# Fitting a nanobody to a NifU domain protein

A phenylalanine on a helix stands out in this site, touched by several side chains of the starting nanobody. The target is a NIF system FeS cluster assembly NifU N-terminal domain-containing protein from Gammaproteobacteria. All structures and binding outcomes here are computed predictions, untested by experiment.

Target: MSSRNAVIDRFLTPAHAAADSDIDQWHNESVQQTPGADAWCRLLVQPVCAHSYRARFWAYGPPAVIAAADWLCEQVERDGIEVTARIKPGDVAAALDLAASERHIGILVIDALATAASNLGR

Starting nanobody: QVQLVESGGGLVQAGGSLRLSCAASRSDVRIGYAGWYRQAPGKQRELVADIFGKGSINYADSVKGRFTIARDNAKNTAYLQMNSLKPEDTAVYYCNAMIPESPQGMLWGQGTQVTVSS

Predicted structure:
Amino acid sequence: MSSRNAVIDRFLTPAHAAADSDIDQWHNESVQQTPGADAWCRLLVQPVCAHSYRARFWAYGPPAVIAAADWLCEQVERDGIEVTARIKPGDVAAALDLAASERHIGILVIDALATAASNLGR
Amino acid sequence: QVQLVESGGGLVQAGGSLRLSCAASRSDVRIGYAGWYRQAPGKQRELVADIFGKGSINYADSVKGRFTIARDNAKNTAYLQMNSLKPEDTAVYYCNAMIPESPQGMLWGQGTQVTVSS
């Protein structure tokens, strides 16, 4: 039984959606899924102070994409950028109880985070 | 700024039909995701149907076979055809949409009341 409520709740009220004022500050890779869907995700990560980060996302896709990006931003803000070494696409899918047909969404958002983290390293 | 304008709600007898419309206020945008949600008094808002991309469609189990979602890209409008209506379909129905060119926020309509009398 999928946990569709968890996905829909985040989709309807995402805590980490980027504002228009965030758009010109950063660049992140956009990733589209294979034929039949053209979803993409952009993650914005900004240091606030030592070991503390602000994370936002700009994404387009079905509810699971928005939910996954929002969840991942939450992990970055809670645990710092070190989550890039710990959290794998399967963890995203497990946290949101994504269907088998949705498991590529974990790859999408993790790749966006890895790119954003690499940009901080210069 | 884009707004969503909903129409087509109202009062209908059980077994009847209604067609809800949700139109974007600007012609220079494209609705890429559209979803219909409903909320009955005292209940949480629930997904009824959505459509994404080239026509990937989902329906709530309670409406499968009775409701049909469609999107007309030329008119920037999403539709929900509701057939064989039941009293338990009574709710405020909300349109939700995302536009690929400006995807940061969900757009919501103001809601339209659907009332199904027995």

Numbering is sequential along each chain, not by an antibody scheme. Residues belong to the binder unless marked as the target's.

## Tyrosine 33 to serine

Tyr33, in CDR1, rests against target Phe11 and Pro63. Is serine worth pursuing?

No, predicted binding is far worse, with no reliable pose. Serine probably leaves the ring's space unfilled.

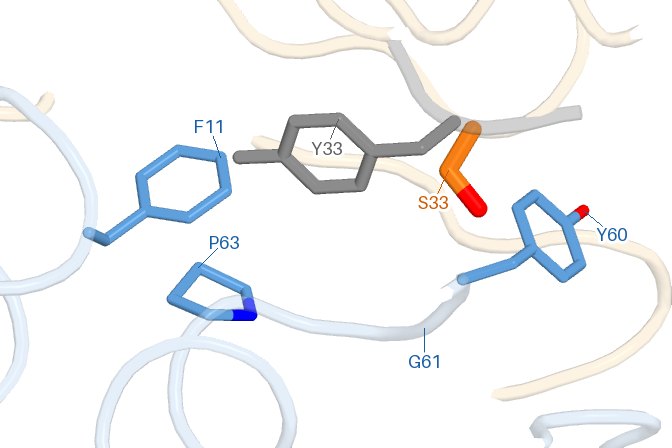
Tyrosine 33 (gray) to serine (orange), with target Phe11 and Pro63 in blue. Each close-up shows one of several predicted models, with close polar atoms joined by dashes; the text goes by what most predictions agree on, which may be fewer bonds.

## Aspartate 50 to serine, phenylalanine 52 to tyrosine, methionine 106 to glutamate

In CDR2, Asp50 grazes target Pro63, while Phe52 covers target Asp38, Ala39 and Tyr60 through Pro62. Met106, in CDR3, meets target Phe11. Would these mutations make the complex more or less stable?

Far less stable, by prediction. No convincing pose emerges, and the three effects cannot be separated.

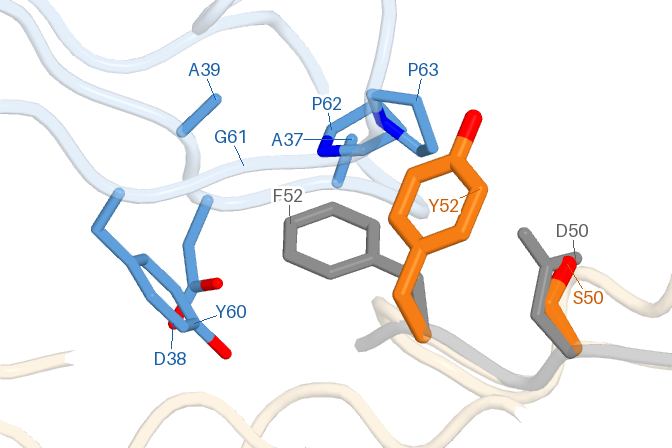
Phenylalanine 52 to tyrosine and aspartate 50 to serine, with target Tyr60 and Pro63.

## Phenylalanine 52 to leucine

Phe52 lies over the target's Gly61–Pro62 loop. Which binds more tightly, the leucine variant or the running best?

The running best, by a wide predicted margin. The variant's placement is uncertain, suggesting that this surface needs a flat ring.

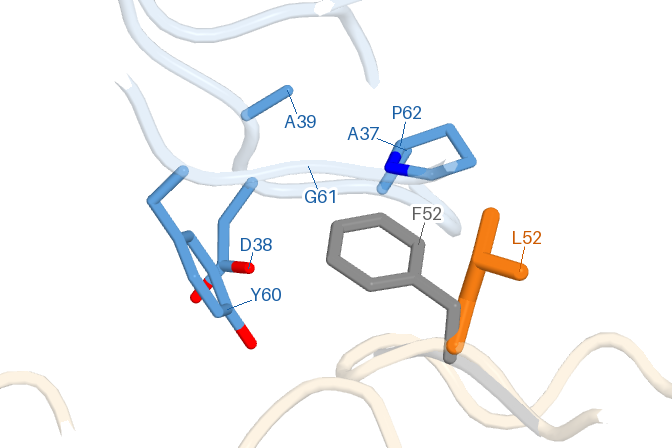
Phenylalanine 52 to leucine, with target Gly61 and Pro62.

## Methionine 98 to lysine, glutamine 104 to phenylalanine, methionine 106 to arginine

In CDR3, Met98 touches target Tyr60 and Ile66, Gln104 hydrogen-bonds to target Asp20, and Met106 contacts target Phe11. Is this variant worth pursuing?

No, modelled binding is far worse, without a dependable pose. Placing charges against nonpolar surface is one plausible cause.

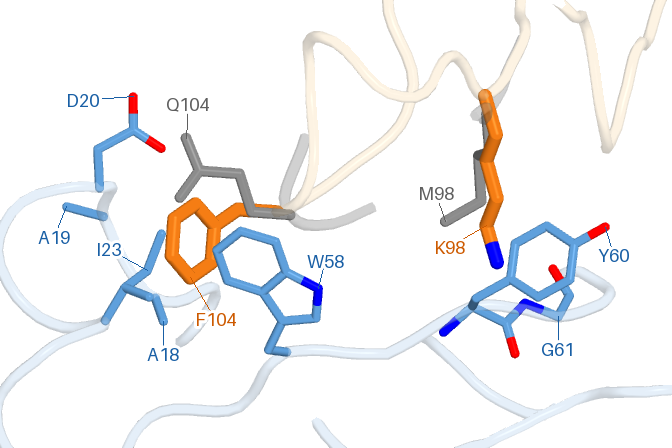
Methionine 98 to lysine and glutamine 104 to phenylalanine, with target Asp20 and Tyr60.

## Proline 100 to leucine

Pro100, in CDR3, leans on target Tyr60. Would leucine make the complex more or less stable?

Much less stable in the prediction, which finds no clear pose. Leucine may be too long here.

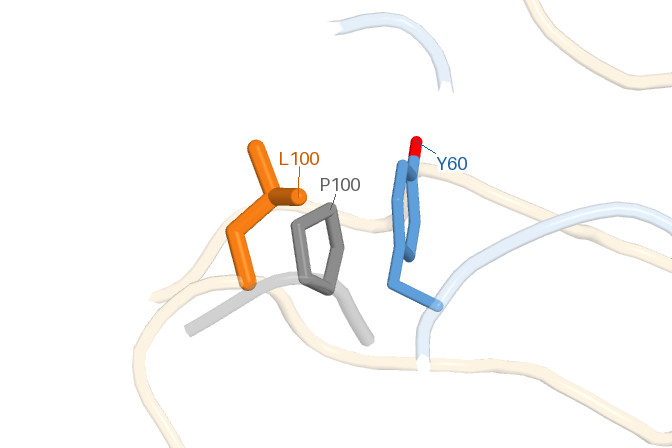
Proline 100 to leucine, with target Tyr60.

## Methionine 106 to histidine

Met106 sits against target Phe11. Which binds more tightly, the histidine variant or the running best?

The variant is predicted to, and becomes the running best. His106 touches target Phe11 and Leu12 and hydrogen-bonds to the former's backbone. That probably outweighs framework Tyr37 losing contact with target Phe11.

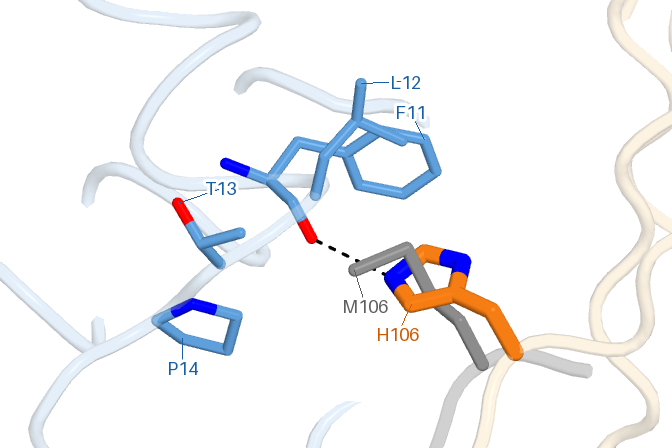
Methionine 106 to histidine, with target Phe11 and Leu12.

## Glycine 32 to valine

Gly32, in CDR1, just brushes target Tyr60. Is valine worth pursuing?

No, computed binding is far worse. Valine finds no lasting contact and the pose shifts. New contacts form, but Tyr33 leaves target Phe11, Tyr37 leaves target Leu12, and Phe52 leaves target Tyr60. The loop may need glycine's smallness or flexibility.

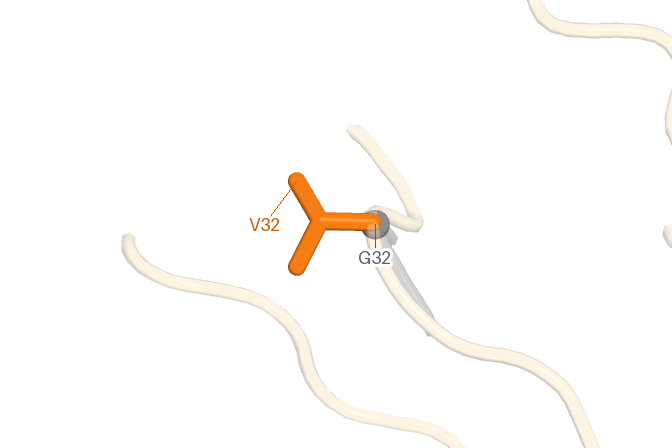
Glycine 32 to valine, with no target residue near enough to draw.

## Tyrosine 33 to proline

Tyr33 bridges target Phe11 and Pro63. With proline, would the complex be more or less stable?

Far less stable in the model, with no trustworthy pose. Proline removes the aromatic ring and may also distort the backbone.

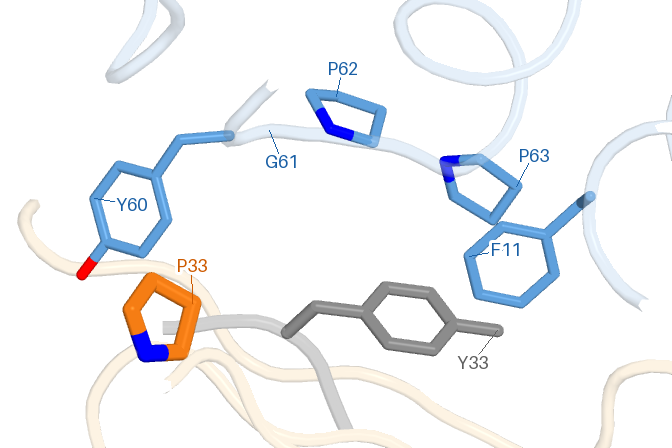
Tyrosine 33 to proline, with target Phe11 and Pro63.

## Asparagine 58 to tryptophan, proline 100 to valine, glutamine 104 to methionine

Asn58, in CDR2, has no consistent partner, Pro100 touches target Tyr60, and Gln104 now rests on target Trp58. Which binds more tightly, this variant or the running best?

The variant, by prediction, so all three mutations carry forward. The binder's new Trp58 meets target Arg4, Val100 retains target Tyr60, and Tyr37 gains target Ile8. Met104 spreads across target Ala17, Phe57, Trp58 and Ala59. That nonpolar patch plausibly suits flexible methionine, though no single mutation can take the credit.

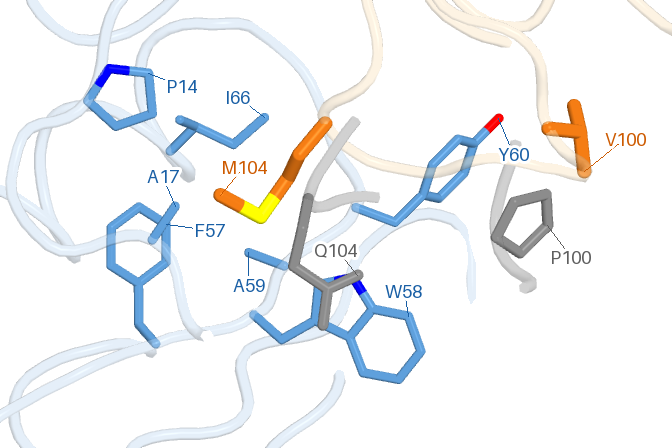
Glutamine 104 to methionine and proline 100 to valine, with target Phe57, Trp58 and Tyr60.

## Tyrosine 33 to arginine, aspartate 50 to tyrosine, phenylalanine 52 to tyrosine

Tyr33 contacts target Phe11 and Pro63, Asp50 skims target Ile8 and Pro63, and Phe52 covers target Tyr60 through Pro62. Is this variant worth pursuing?

No, predicted binding falls steeply and the pose is unresolved. Added charge and bulk may both contribute.

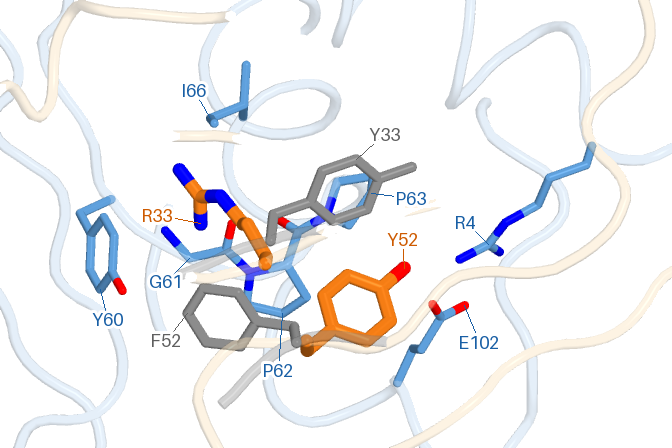
Phenylalanine 52 to tyrosine and tyrosine 33 to arginine, with target Tyr60 and Pro63.

## Isoleucine 99 to phenylalanine

Ile99, in CDR3, makes no sustained target contact. Would phenylalanine make the complex more or less stable?

More stable, as modelled, and it joins the running best. Phe99 only grazes target Tyr60, while Met104 gains target Pro14. These contacts explain little, so the benefit may come through loop shape.

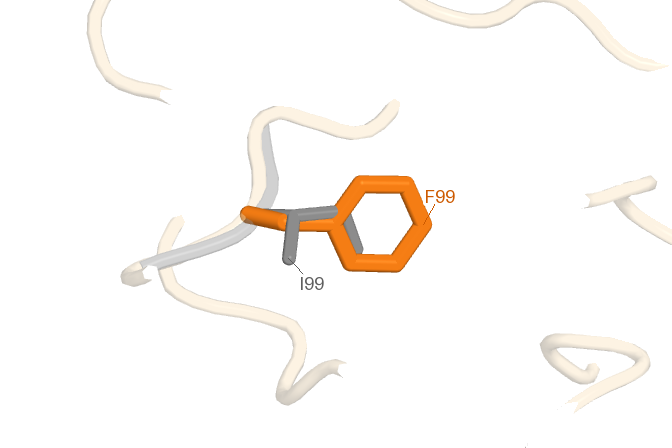
Isoleucine 99 to phenylalanine, with no target residue near enough to draw.

## Phenylalanine 52 to tyrosine

Phe52 lies along target Tyr60, Gly61 and Pro62. Which binds more tightly, the tyrosine variant or the running best?

The running best is predicted to. Yet Tyr52 keeps those contacts and hydrogen-bonds to the backbone of target Asp38, while Asp50 gains a salt bridge to target Arg4. The contacts do not explain the loss; stripping water from the hydroxyl might.

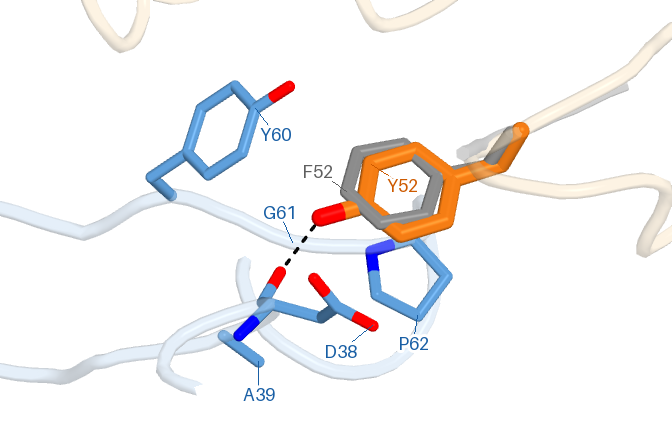
Phenylalanine 52 to tyrosine, with target Asp38 and Tyr60.

## Asparagine 96 to aspartate

Asn96, in CDR3, now lightly touches target Leu12. Is aspartate worth pursuing?

Not for predicted binding, which is about unchanged, so asparagine stays. Asp96 merely brushes target Phe11 and Leu12, perhaps too lightly for its charge to matter.

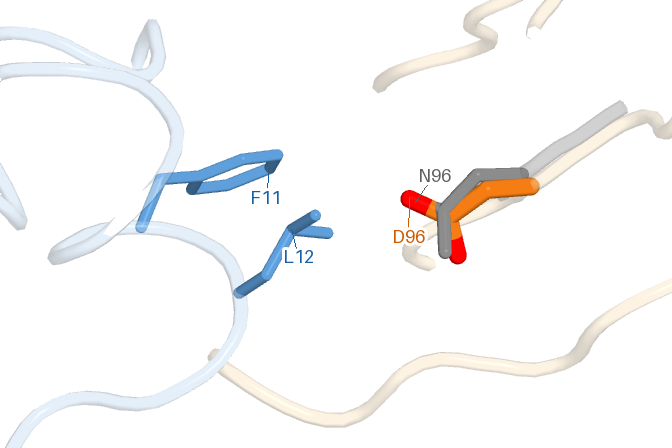
Asparagine 96 to aspartate, with target Phe11 and Leu12.

## Tyrosine 33 to glutamine

Tyr33 still spans target Phe11 and Pro63. Would glutamine leave the complex more or less stable?

Less stable, by prediction. Gln33 keeps both partners, but Met98 loses target Phe11 and Met104 loses target Pro14. A flexible amide probably supports the surrounding packing less well than a ring.

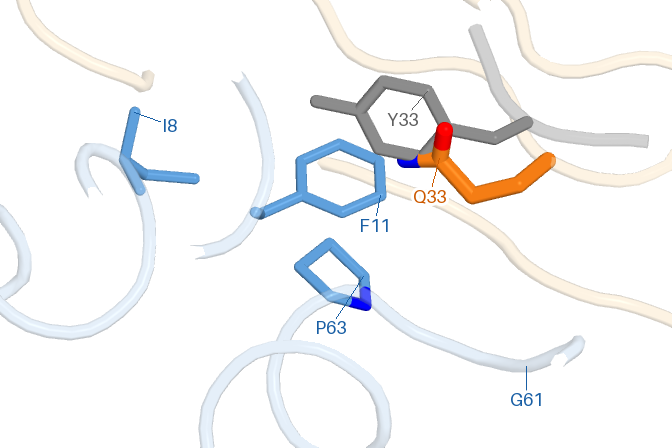
Tyrosine 33 to glutamine, with target Phe11 and Pro63.

## Histidine 106 to glycine

His106 holds target Phe11 and Leu12 through packing and a backbone hydrogen bond. Which binds more tightly, the glycine variant or the running best?

The running best, in the model. Glycine gives up those contacts, and Met104 loses target Pro14 and Ile66, suggesting that histidine also helps seat its neighbor.

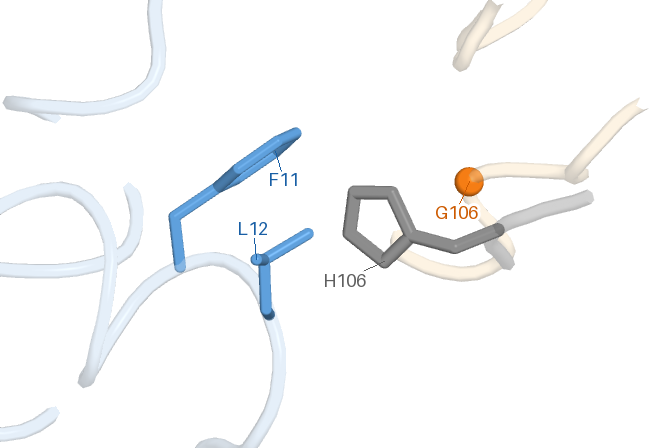
Histidine 106 to glycine, with target Phe11 and Leu12.

## Histidine 106 to threonine

His106 hydrogen-bonds to the backbone of target Phe11. Is threonine, also polar, worth pursuing?

No, it is expected to bind worse. Thr106 touches target Phe11 but loses the bond and target Leu12, probably because it is too short.

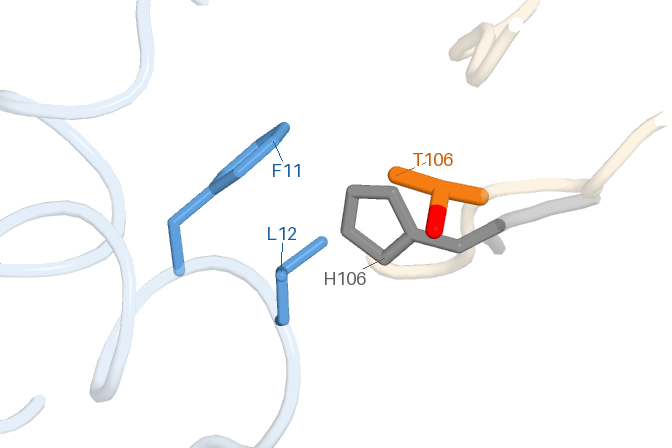
Histidine 106 to threonine, with target Phe11 and Leu12.

## Histidine 106 to phenylalanine

The His106 ring nestles against target Phe11 and Leu12. Would phenylalanine make the complex more or less stable?

Less stable, as computed. Phe106 retains only packing against target Phe11, and Tyr37 loses target Ile8 and Leu12. A ring without a hydrogen-bond donor appears insufficient.

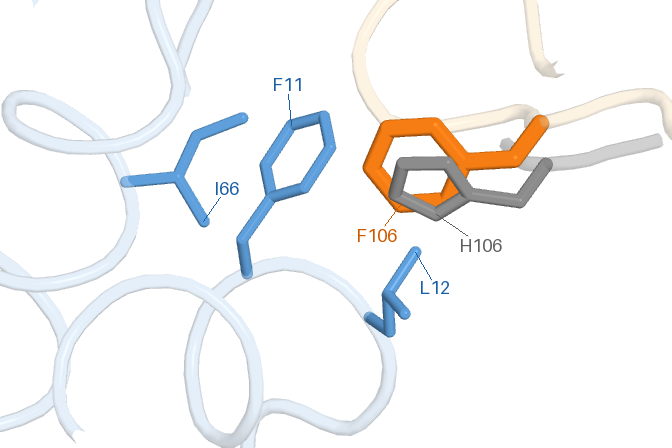
Histidine 106 to phenylalanine, with target Phe11, Leu12 and Ile66.

## Tyrosine 33 to leucine, phenylalanine 52 to tyrosine, asparagine 96 to arginine

Tyr33 meets target Phe11 and Pro63, Phe52 covers target Tyr60 through Pro62, and Asn96 grazes target Leu12. Which binds more tightly, this variant or the running best?

Predictions strongly favor the running best, leaving the variant without a credible pose. Tyr52 alone costs less, so one or both of the other mutations probably add harm.

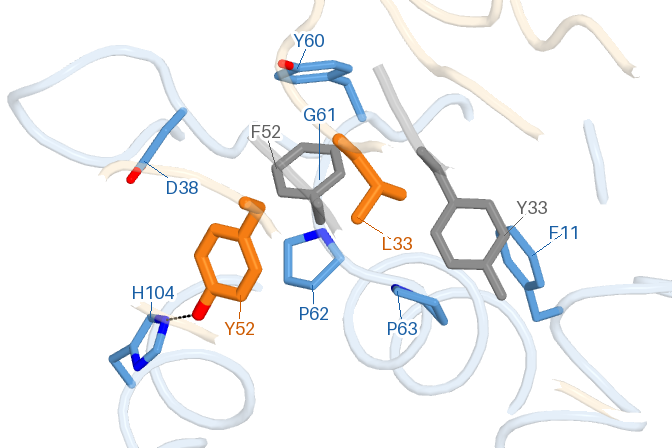
Phenylalanine 52 to tyrosine and tyrosine 33 to leucine, with target Phe11 and Tyr60.

## What this target wants

The overall best design carries Trp58, Phe99, Val100, Met104 and His106. It is predicted to bind far better than the start, with a confidently modelled interface.

Final nanobody: QVQLVESGGGLVQAGGSLRLSCAASRSDVRIGYAGWYRQAPGKQRELVADIFGKGSIWYADSVKGRFTIARDNAKNTAYLQMNSLKPEDTAVYYCNAMFVESPMGHLWGQGTQVTVSS

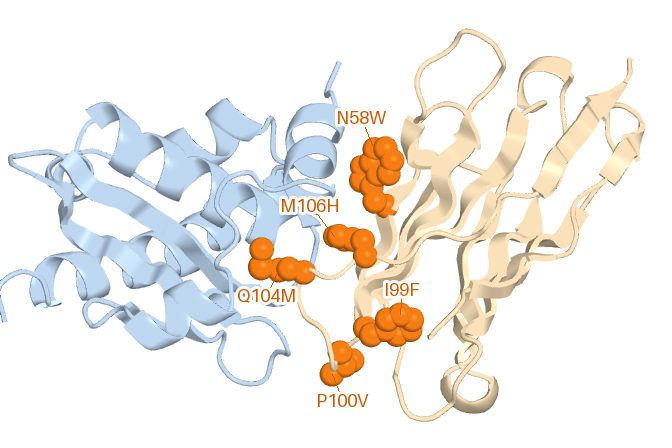
The final complex, with the target pale blue, the binder pale orange and mutated side chains as orange spheres.

The predictions favor largely nonpolar packing around target Phe11 and Tyr60. They prefer tyrosine at 33, phenylalanine at 52 and histidine at 106, which combines packing with a hydrogen bond to the target backbone. Methionines at 98 and 104 cover hydrophobic surface, while framework Tyr37, Leu47 and Trp108 line target Ile8 and Leu12. Phe99 seems to help indirectly, and the binder's Trp58, Val100 and Met104 are supported only as a group.

The predictions argue against replacing the rings at 33, 52 or 106, even conservatively, and against valine at 32 or leucine at 100. Charges at 33, 98 and 106 also look unfavorable, though they appear only alongside other mutations.